The target is an HTH merR-type domain-containing protein from Streptosporangiaceae.

Target sequence: MRNVTDANGVRRWGVGELARATGLTVRALHHYDQIGLLTPRERTPSGHRRYTEHDLRRLYRIRALTALGLSLDEISSVLADQSDDLTALHTLLTTQLRGLNE

Starting minibinder sequence: NGKKILKELALKLLEPAEKIYDKFMSGKINAEEAEDEMLFAAVEQLAIALKKVEKTGDKEAEKRLKEMEKNIKEKRGIDFKELIEEYEEIKKQ

Predicted structure:
Amino acid sequence: MRNVTDANGVRRWGVGELARATGLTVRALHHYDQIGLLTPRERTPSGHRRYTEHDLRRLYRIRALTALGLSLDEISSVLADQSDDLTALHTLLTTQLRGLNE
Amino acid sequence: NGKKILKELALKLLEPAEKIYDKFMSGKINAEEAEDEMLFAAVEQLAIALKKVEKTGDKEAEKRLKEMEKNIKEKRGIDFKELIEEYEEIKKQ
Repeated sequence: MRNVTDANGVRRWGVGELARATGLTVRALHHYDQIGLLTPRERTPSGHRRYTEHDLRRLYRIRALTALGLSLDEISSVLADQSDDLTALHTLLTTQLRGLNE
Repeated sequence: NGKKILKELALKLLEPAEKIYDKFMSGKINAEEAEDEMLFAAVEQLAIALKKVEKTGDKEAEKRLKEMEKNIKEKRGIDFKELIEEYEEIKKQ
């Protein structure tokens, strides 16, 4: 009920469970999904949102930035840049391992 | 420009947010306590950023940060001076 472990051992939360655990409303979580700020990676067979640990960590980052009073666009920009940094690092490491960085 | 200081401020808040998340998920704090800690962390980082821009004289950044301070105070009804003093008292222990 509080979370569900899938066949790969990854914990999952339904939207109601996440709302209760964090003090947010289901409506707030739906809004974050609608604007692309927090989109759960999975859905149940019946179509309900299913959140992962990565989603919860991202949610807490969003909550911290909201406490500062940042706009949704500013929050998206901050979190997108962090993702871009990790992607760039991954690309560099992959390139070096294949020997393409001559 | 003011975008750079806002981004730096936001990024510095991410590590505290991760620590608060870990405390909440481990059961050390409840949801209300996590919200309070998030607010404390945000106010602390905002105060640090304001000191930086006052030293550099970046008036556009200072104006944006002061607006953020005002919005937090109005929305939460919080006296920033009192909150920071309480937080610094705790850090001395």

Nothing here is measured in a lab: every structure and every outcome is a computer prediction.

Q: The template, meaning the best design so far, is initially the starting binder. Its Asn1 lies in a loop and has no lasting contact with the target. What does the mutation Asn1Ser do to predicted target engagement?

A: Probably nothing, and the template stays. Ser1 is no more involved than asparagine, which likely explains the tie. Elsewhere, binder Ala31 comes to rest against target Thr22.

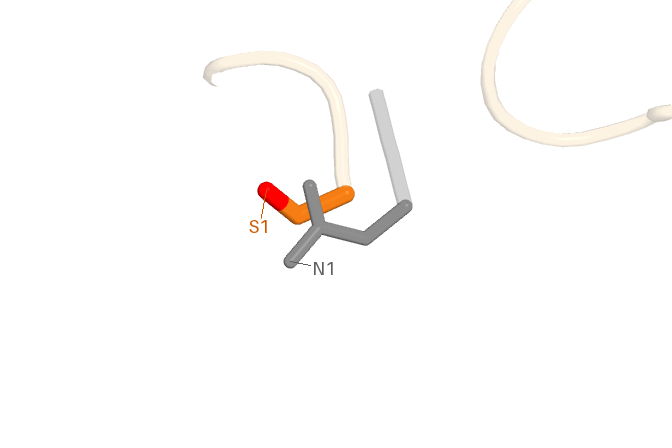
Asn1Ser has no target residue near enough to draw; close-ups show the old side chain in gray, the new one in orange and target residues in blue. These views use one predicted model apiece and draw its polar contacts as dashes; the discussion ignores those that don't recur across predictions.

Q: Ile20, in the binder's first helix, only grazes target Tyr60. Would you expect Ile20Val to make a better or a worse binder?

A: Neither; it is predicted to stay comparable and is not kept. Val20 packs against Tyr60, while binder Leu14 trades target Leu65 for Leu86. Either branched, nonpolar side chain seems adequate beside this ring.

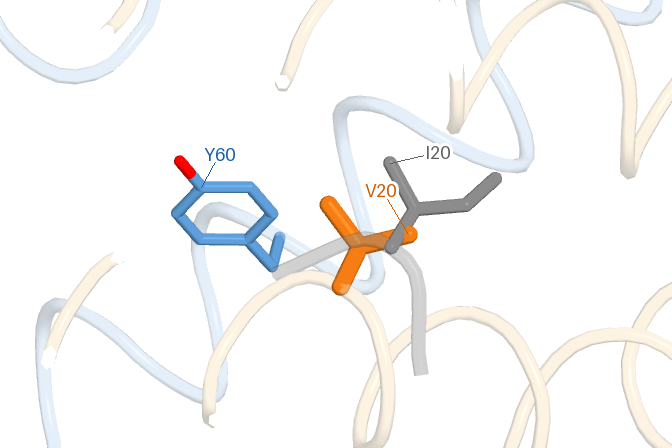
Ile20Val is shown with target Tyr60.

Q: Binder Ala42, in the second helix, sits against target Ala67 and Leu68, and binder Met68, in the third, also touches that leucine. Claim: Ala42Ser + Met68Ile and the template are predicted to bind about equally. True or false?

A: False; the candidate is predicted to bind worse and is dropped. It has no reliable bound pose. A hydroxyl may suit this nonpolar patch poorly, or isoleucine may lack methionine's reach, but the two effects cannot be separated.

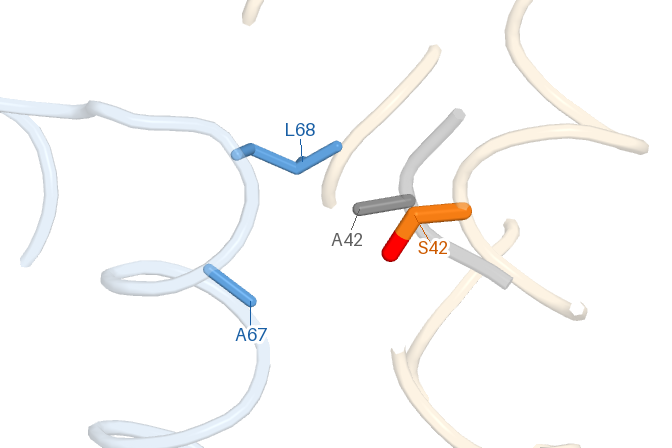
Ala42Ser is shown with target Ala67 and Leu68.

Q: In the binder's first helix, Leu14 packs against target Arg61, Leu65 and Gln82, while Ala17 brushes target Tyr60, Arg61 and Ala64. What is your verdict on Leu14Ile + Ala17Lys: tighter, looser or the same predicted binding?

A: Looser, by prediction, so the template stands. The model cannot place this candidate with confidence. Lysine would bring bulk and positive charge close to Arg61, and isoleucine branches nearer the backbone than leucine; either could be responsible.

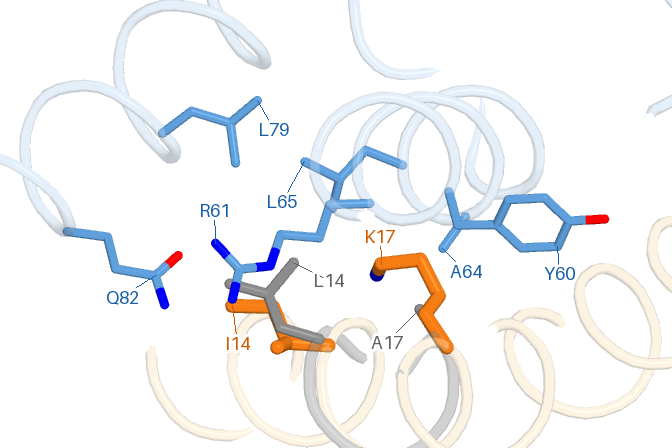
Leu14Ile + Ala17Lys is laid onto the earlier design's pose, with target Tyr60, Arg61, Ala64, Leu65, Leu79 and Gln82.

Q: Leu13, in the binder's first helix, lies against target Ala64 and Leu68. Predict the consequence of Leu13Ala for target engagement.

A: Probably stronger engagement, and this candidate becomes the template. Ala13 still touches Leu68 but no longer packs on Ala64. The contacts alone do not explain the gain; perhaps leucine's forked end fits awkwardly against the target helix.

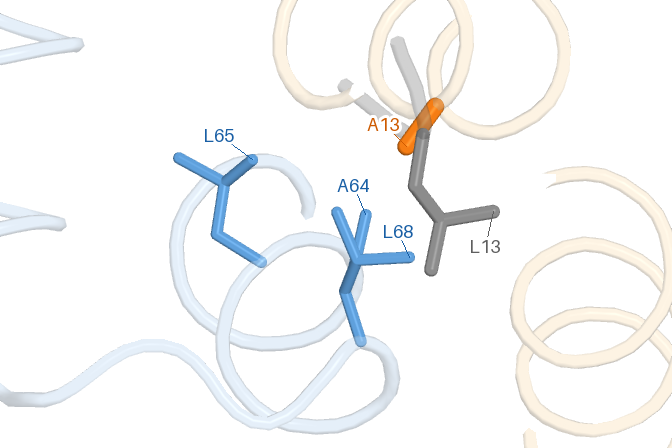
Leu13Ala is shown with target Ala64, Leu65 and Leu68.

Q: Binder Ala17, midway along the first helix, now lightly touches target Tyr60 and Ala64. Does Ala17Pro give a better or a worse binder in the model?

A: A far worse predicted binder, which is discarded. No dependable pose emerges. Proline lacks the backbone NH needed for helical hydrogen bonding, so it probably distorts the helix that carries much of the interface.

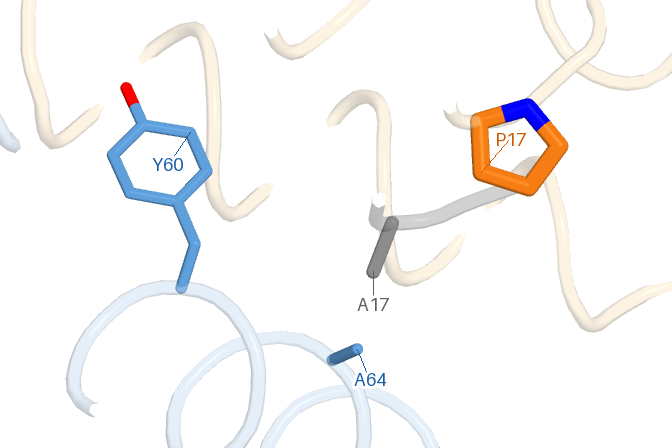
Ala17Pro is laid onto the earlier design's pose, with target Tyr60 and Ala64.

Q: Arg64, in the binder's third helix, forms a salt bridge with target Glu74. Claim: Arg64Val leaves predicted binding about where it is. True or false?

A: False; predicted binding is worse, and Arg64 stays. Val64 makes no stable target contact. Binder Lys7 gains packing on target Asp81, but binder Ile20 and Phe24 lose target Tyr60 and Ala21, respectively. A short, neutral side chain cannot pair with Glu74, the likely cause of the decline.

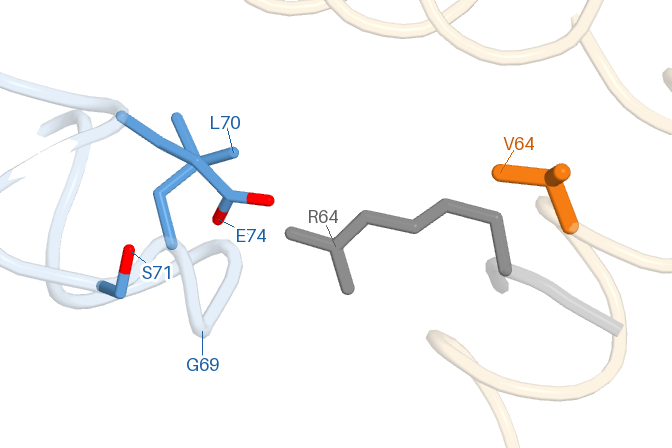
Arg64Val is shown with target Gly69, Leu70, Ser71 and Glu74.

Q: In the binder's second helix, Met38 packs on target Tyr60 and Ala64, while Val53 has no regular target partner. Is Met38Phe + Val53Ile predicted to bind tighter, looser or the same?

A: Looser in the model, so neither mutation is kept. Phe38 retains both contacts and adds target Arg63, Ile53 stays out of contact, and binder Ala34 loses Tyr60. The rigid ring may push its neighbor off the target, though Val53Ile could also contribute.

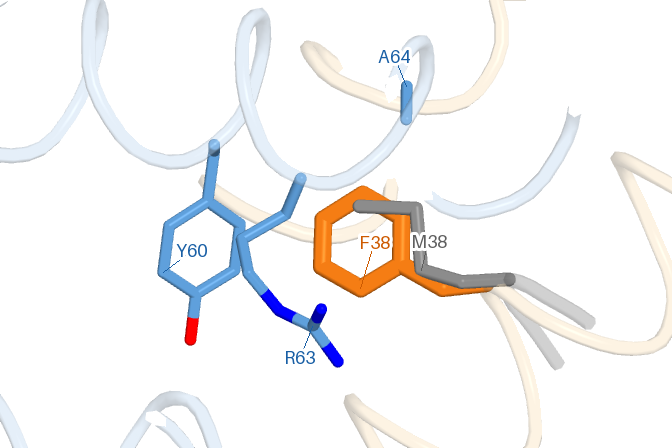
Met38Phe is shown with target Tyr60, Arg63 and Ala64.

Q: Binder Ala42 nestles against target Ala67 and Leu68. What consequence do you predict for Ala42Leu?

A: Probably much weaker engagement, so alanine remains. The prediction fails to settle on a bound arrangement. Leucine is nonpolar like the patch it faces, which suggests that size is its problem: the helices may meet too closely here to admit it.

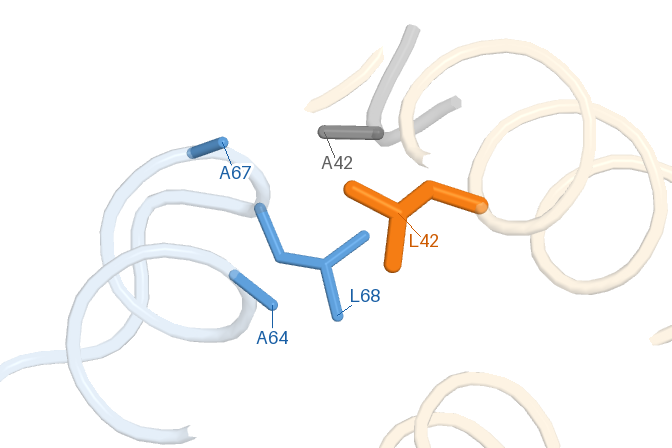
Ala42Leu is shown with target Ala64, Ala67 and Leu68.

Q: The template's Arg64 pairs with target Glu74. Can you judge whether Arg64His makes a better or a worse predicted binder?

A: A worse one, as modelled, and it is set aside. His64 holds no target contact, although binder Lys7 again gains packing on target Asp81. Histidine is shorter than arginine and mostly uncharged at neutral pH. Together with valine, it suggests that this position needs reach and positive charge.

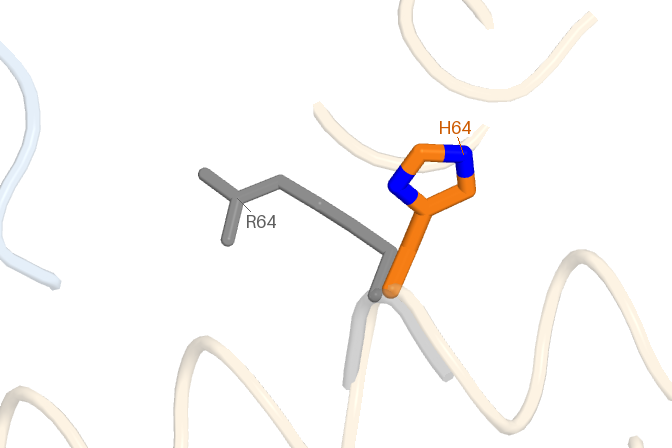
Arg64His is shown with the old binder laid onto the new pose and no target residue close enough to draw.

Q: Leu6, early in the binder's first helix, rests on Leu70 in a target loop. Claim: Leu6Tyr and the template are expected to bind about equally. True or false?

A: False; the candidate is expected to bind worse, and Leu6 is retained. Its placement on the target is uncertain. Tyrosine's larger, hydroxyl-tipped ring may not fit where two leucines meet.

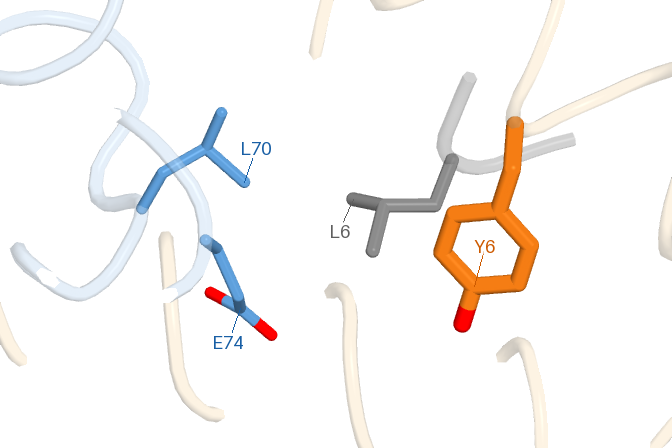
Leu6Tyr is laid onto the earlier design's pose, with target Leu70 and Glu74.

Q: Lys3, at the beginning of the binder's first helix, has no persistent target contact. Give a verdict on Lys3Glu: tighter, looser or the same predicted binding?

A: Looser, according to the prediction, so the template is unchanged. Glu3 also makes no lasting contact, and binder Met38 picks up target Arg63. These contacts do not account for the decline; a longer-range effect of reversing the charge is only a possibility.

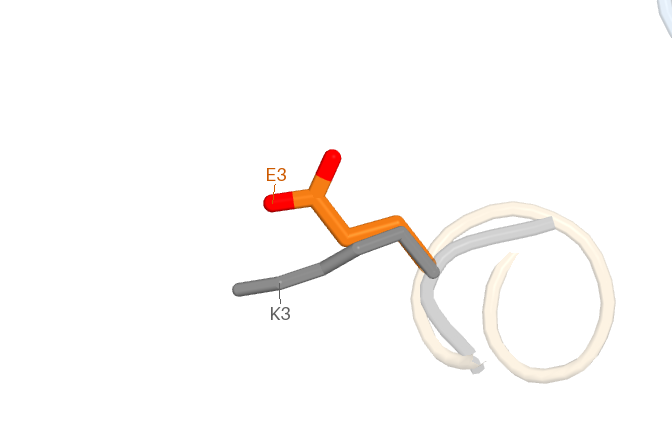
Lys3Glu is shown with the old binder laid onto the new pose and no target residue within drawing range.

Q: Binder Leu9, in the first helix, packs on target Leu68, while binder Glu60, in the third, has no stable target contact. Predict how Leu9Tyr + Glu60Leu affects engagement.

A: Probably far weaker engagement, and both mutations are dropped. No trustworthy pose is found. Tyrosine may crowd the binder side chains gathered around target Leu68, but replacing a charged residue with leucine could also disturb the binder itself.

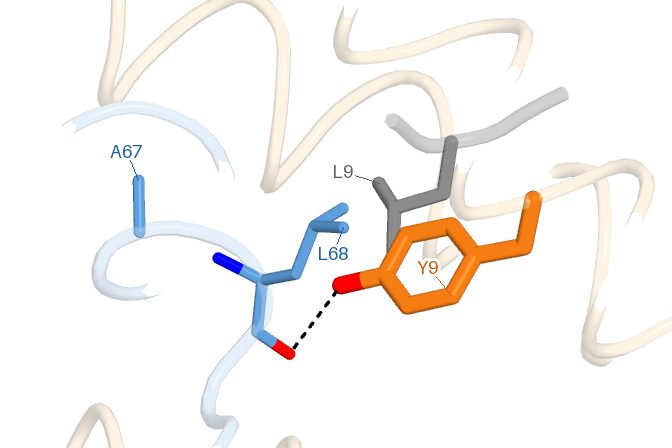
Leu9Tyr is shown with target Ala67 and Leu68.

Q: Ile72, in the binder's third helix, also leans on target Leu68. Would you expect a better or a worse binder from Ile72Leu?

A: Neither; it is predicted to be comparable, and Ile72 stays. Leu72 gives up Leu68 and just skims target Ala67, while binder Met38 exchanges target Ala64 for Arg63. The original contact seems dispensable, at least when a similar nonpolar residue takes the position.

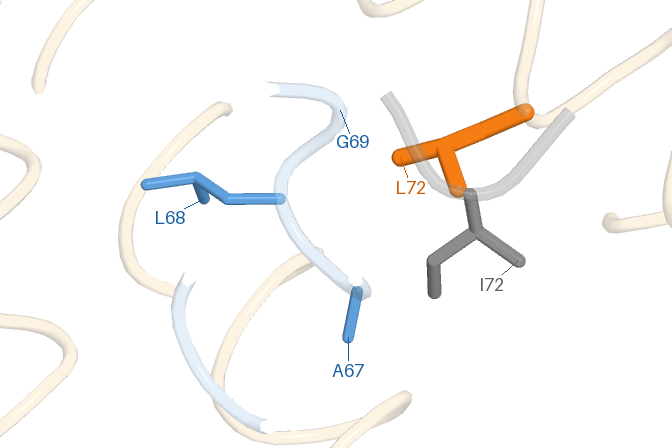
Ile72Leu is shown with target Ala67, Leu68 and Gly69.

Q: Glu18, in the binder's first helix, forms salt bridges with target Arg57 and Arg61. Claim: Glu18Asp matches the template in predicted binding. True or false?

A: False; it is predicted to bind far better and becomes the template, carrying Leu13Ala with it. Asp18 keeps both salt bridges. Binder Ala17 now packs on target Arg61 and binder Met38 on target Arg63, while binder Met25 loses target Leu56. Aspartate offers the same charge on a shorter, less flexible arm, which may seat the helix more snugly against the arginines.

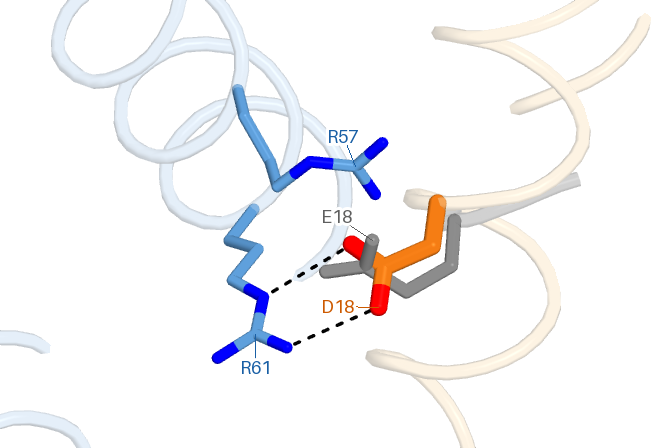
Glu18Asp is shown with target Arg57 and Arg61.

Q: Ile48, in the binder's second helix, makes no sustained contact with the target. Tighter, looser or the same: what is the predicted verdict on Ile48Lys?

A: The same, as computed, and it is not adopted. Lys48 likewise stays clear of the target, which is probably why so large a chemical change is tolerated.

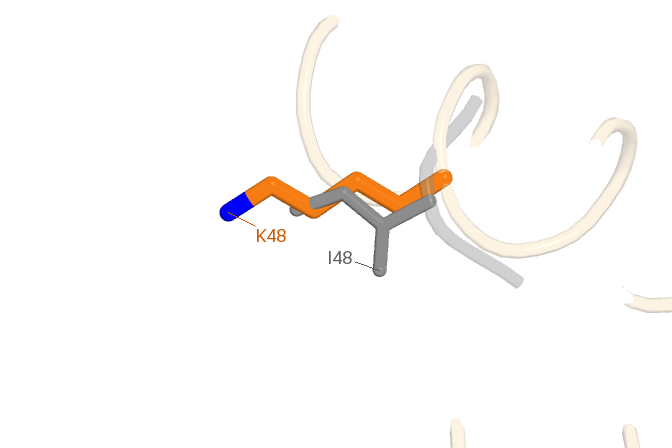
Ile48Lys is shown with no target residue near enough to draw.

Q: The template's Ala13 is in only faint contact with target Ala64, Leu65 and Leu68. Predict the consequence of Ala13Met for engagement.

A: Probably no change, so Ala13 remains. Met13 packs on Ala64 and Leu68, as leucine originally does, and binder Leu46 gains target Leu68. The added packing brings no evident benefit. Size alone seems not to explain leucine's poorer showing; unbranched methionine may adapt more easily, though the template has also changed since then.

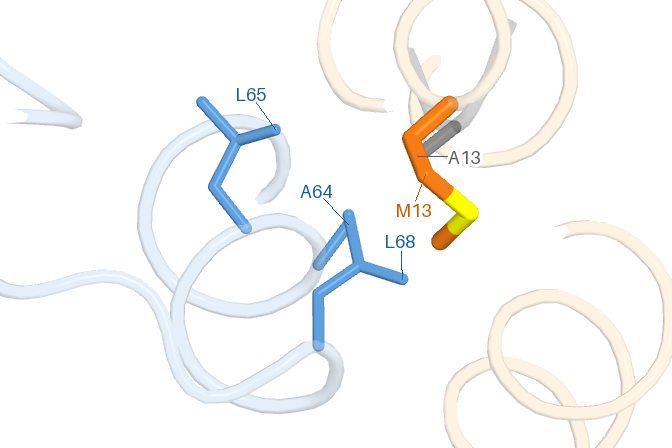
Ala13Met is shown with target Ala64, Leu65 and Leu68.

Q: Binder Leu11, in the first helix, packs on target Gln82, and binder Met68 on target Leu68. Does Leu11Ala + Met68Leu yield a better or a worse predicted binder?

A: A much worse binder by prediction, and the template holds. Ala11 loses steady contact, and the binder's new Leu68 touches target Leu70 instead of target Leu68. Binder Met25 regains target Leu56. Losing either original contact could be costly, and the pairing hides which matters more.

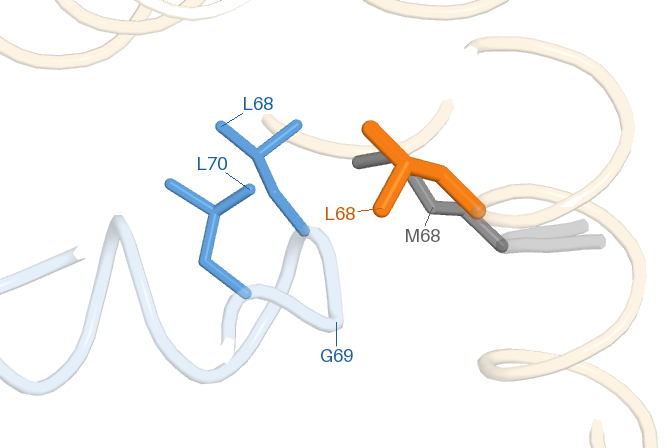
Met68Leu is shown with target Leu68, Gly69 and Leu70.

Q: Binder Asp22, in the first helix, forms a salt bridge with target Arg57, and binder Met38 packs on target Tyr60 and Arg63. Claim: Asp22Glu + Met38Leu and the template are predicted to bind about equally. True or false?

A: False; the candidate is predicted to bind better and becomes the template. Glu22 keeps the salt bridge, and Leu38 adds target Ala64 to Tyr60 and Arg63. Leucine may fill this spot without phenylalanine's bulk, or glutamate may reach Arg57 more comfortably; neither is tested alone.

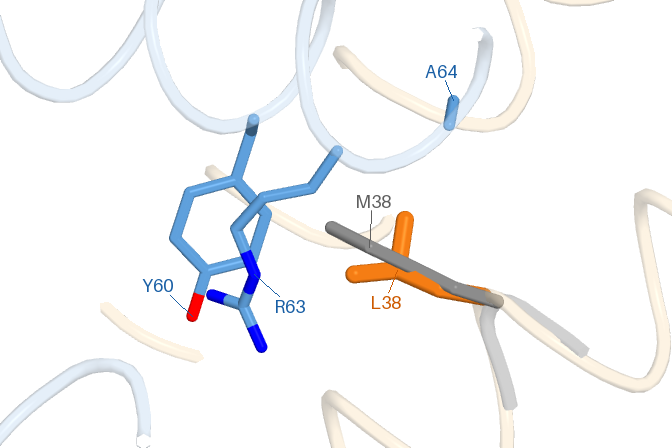
Met38Leu is shown with target Tyr60, Arg63 and Ala64.

The best design overall carries Leu13Ala + Glu18Asp + Asp22Glu + Met38Leu. It is predicted to bind far better than the starting binder, with a confidently modelled interface.

Final sequence: NGKKILKELALKALEPADKIYEKFMSGKINAEEAEDELLFAAVEQLAIALKKVEKTGDKEAEKRLKEMEKNIKEKRGIDFKELIEEYEEIKKQ

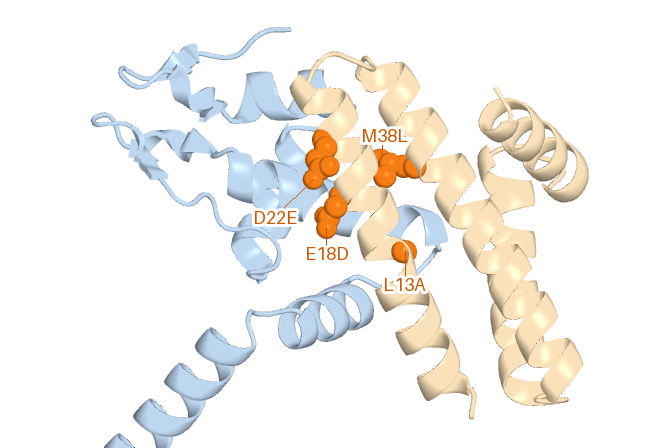
The whole final complex is shown with the target in pale blue, the binder in pale orange and the side chains that differ from the start as orange spheres.

The predictions favor a binder that covers the target helix from Leu56 to Leu68 with matched charges and closely fitted nonpolar side chains. Target Arg57 and Arg61 call for acidic partners: aspartate at binder position 18, the clearest single gain, and Glu22, adopted together with Leu38. Target Glu74 favors the long, positive binder Arg64. Binder Lys7 and Glu35 also pair with target Asp81 and Arg63, respectively, though neither is varied.

Target Tyr60 is surrounded by binder Ile20, Tyr21, Phe24, Ala34 and Leu38, and target Leu68 by binder Leu9, Ala42, Leu46, Met68 and Ile72. Binder Leu11 and Leu14 extend the packing to target Gln82. The predictions favor keeping alanine at binder positions 17 and 42, and alanine or methionine at 13, while accepting valine at 20 and leucine at 72.

They disfavor proline at binder position 17, leucine at 42, tyrosine at 6, short neutral residues at 64 and, for unclear reasons, glutamate at 3. Aromatic rings at 9 or 38, lysine at 17, serine at 42 and replacements for Leu11, Leu14 or Met68 are suspect only from paired mutations. Against this target, fit appears to matter more than simply touching more residues.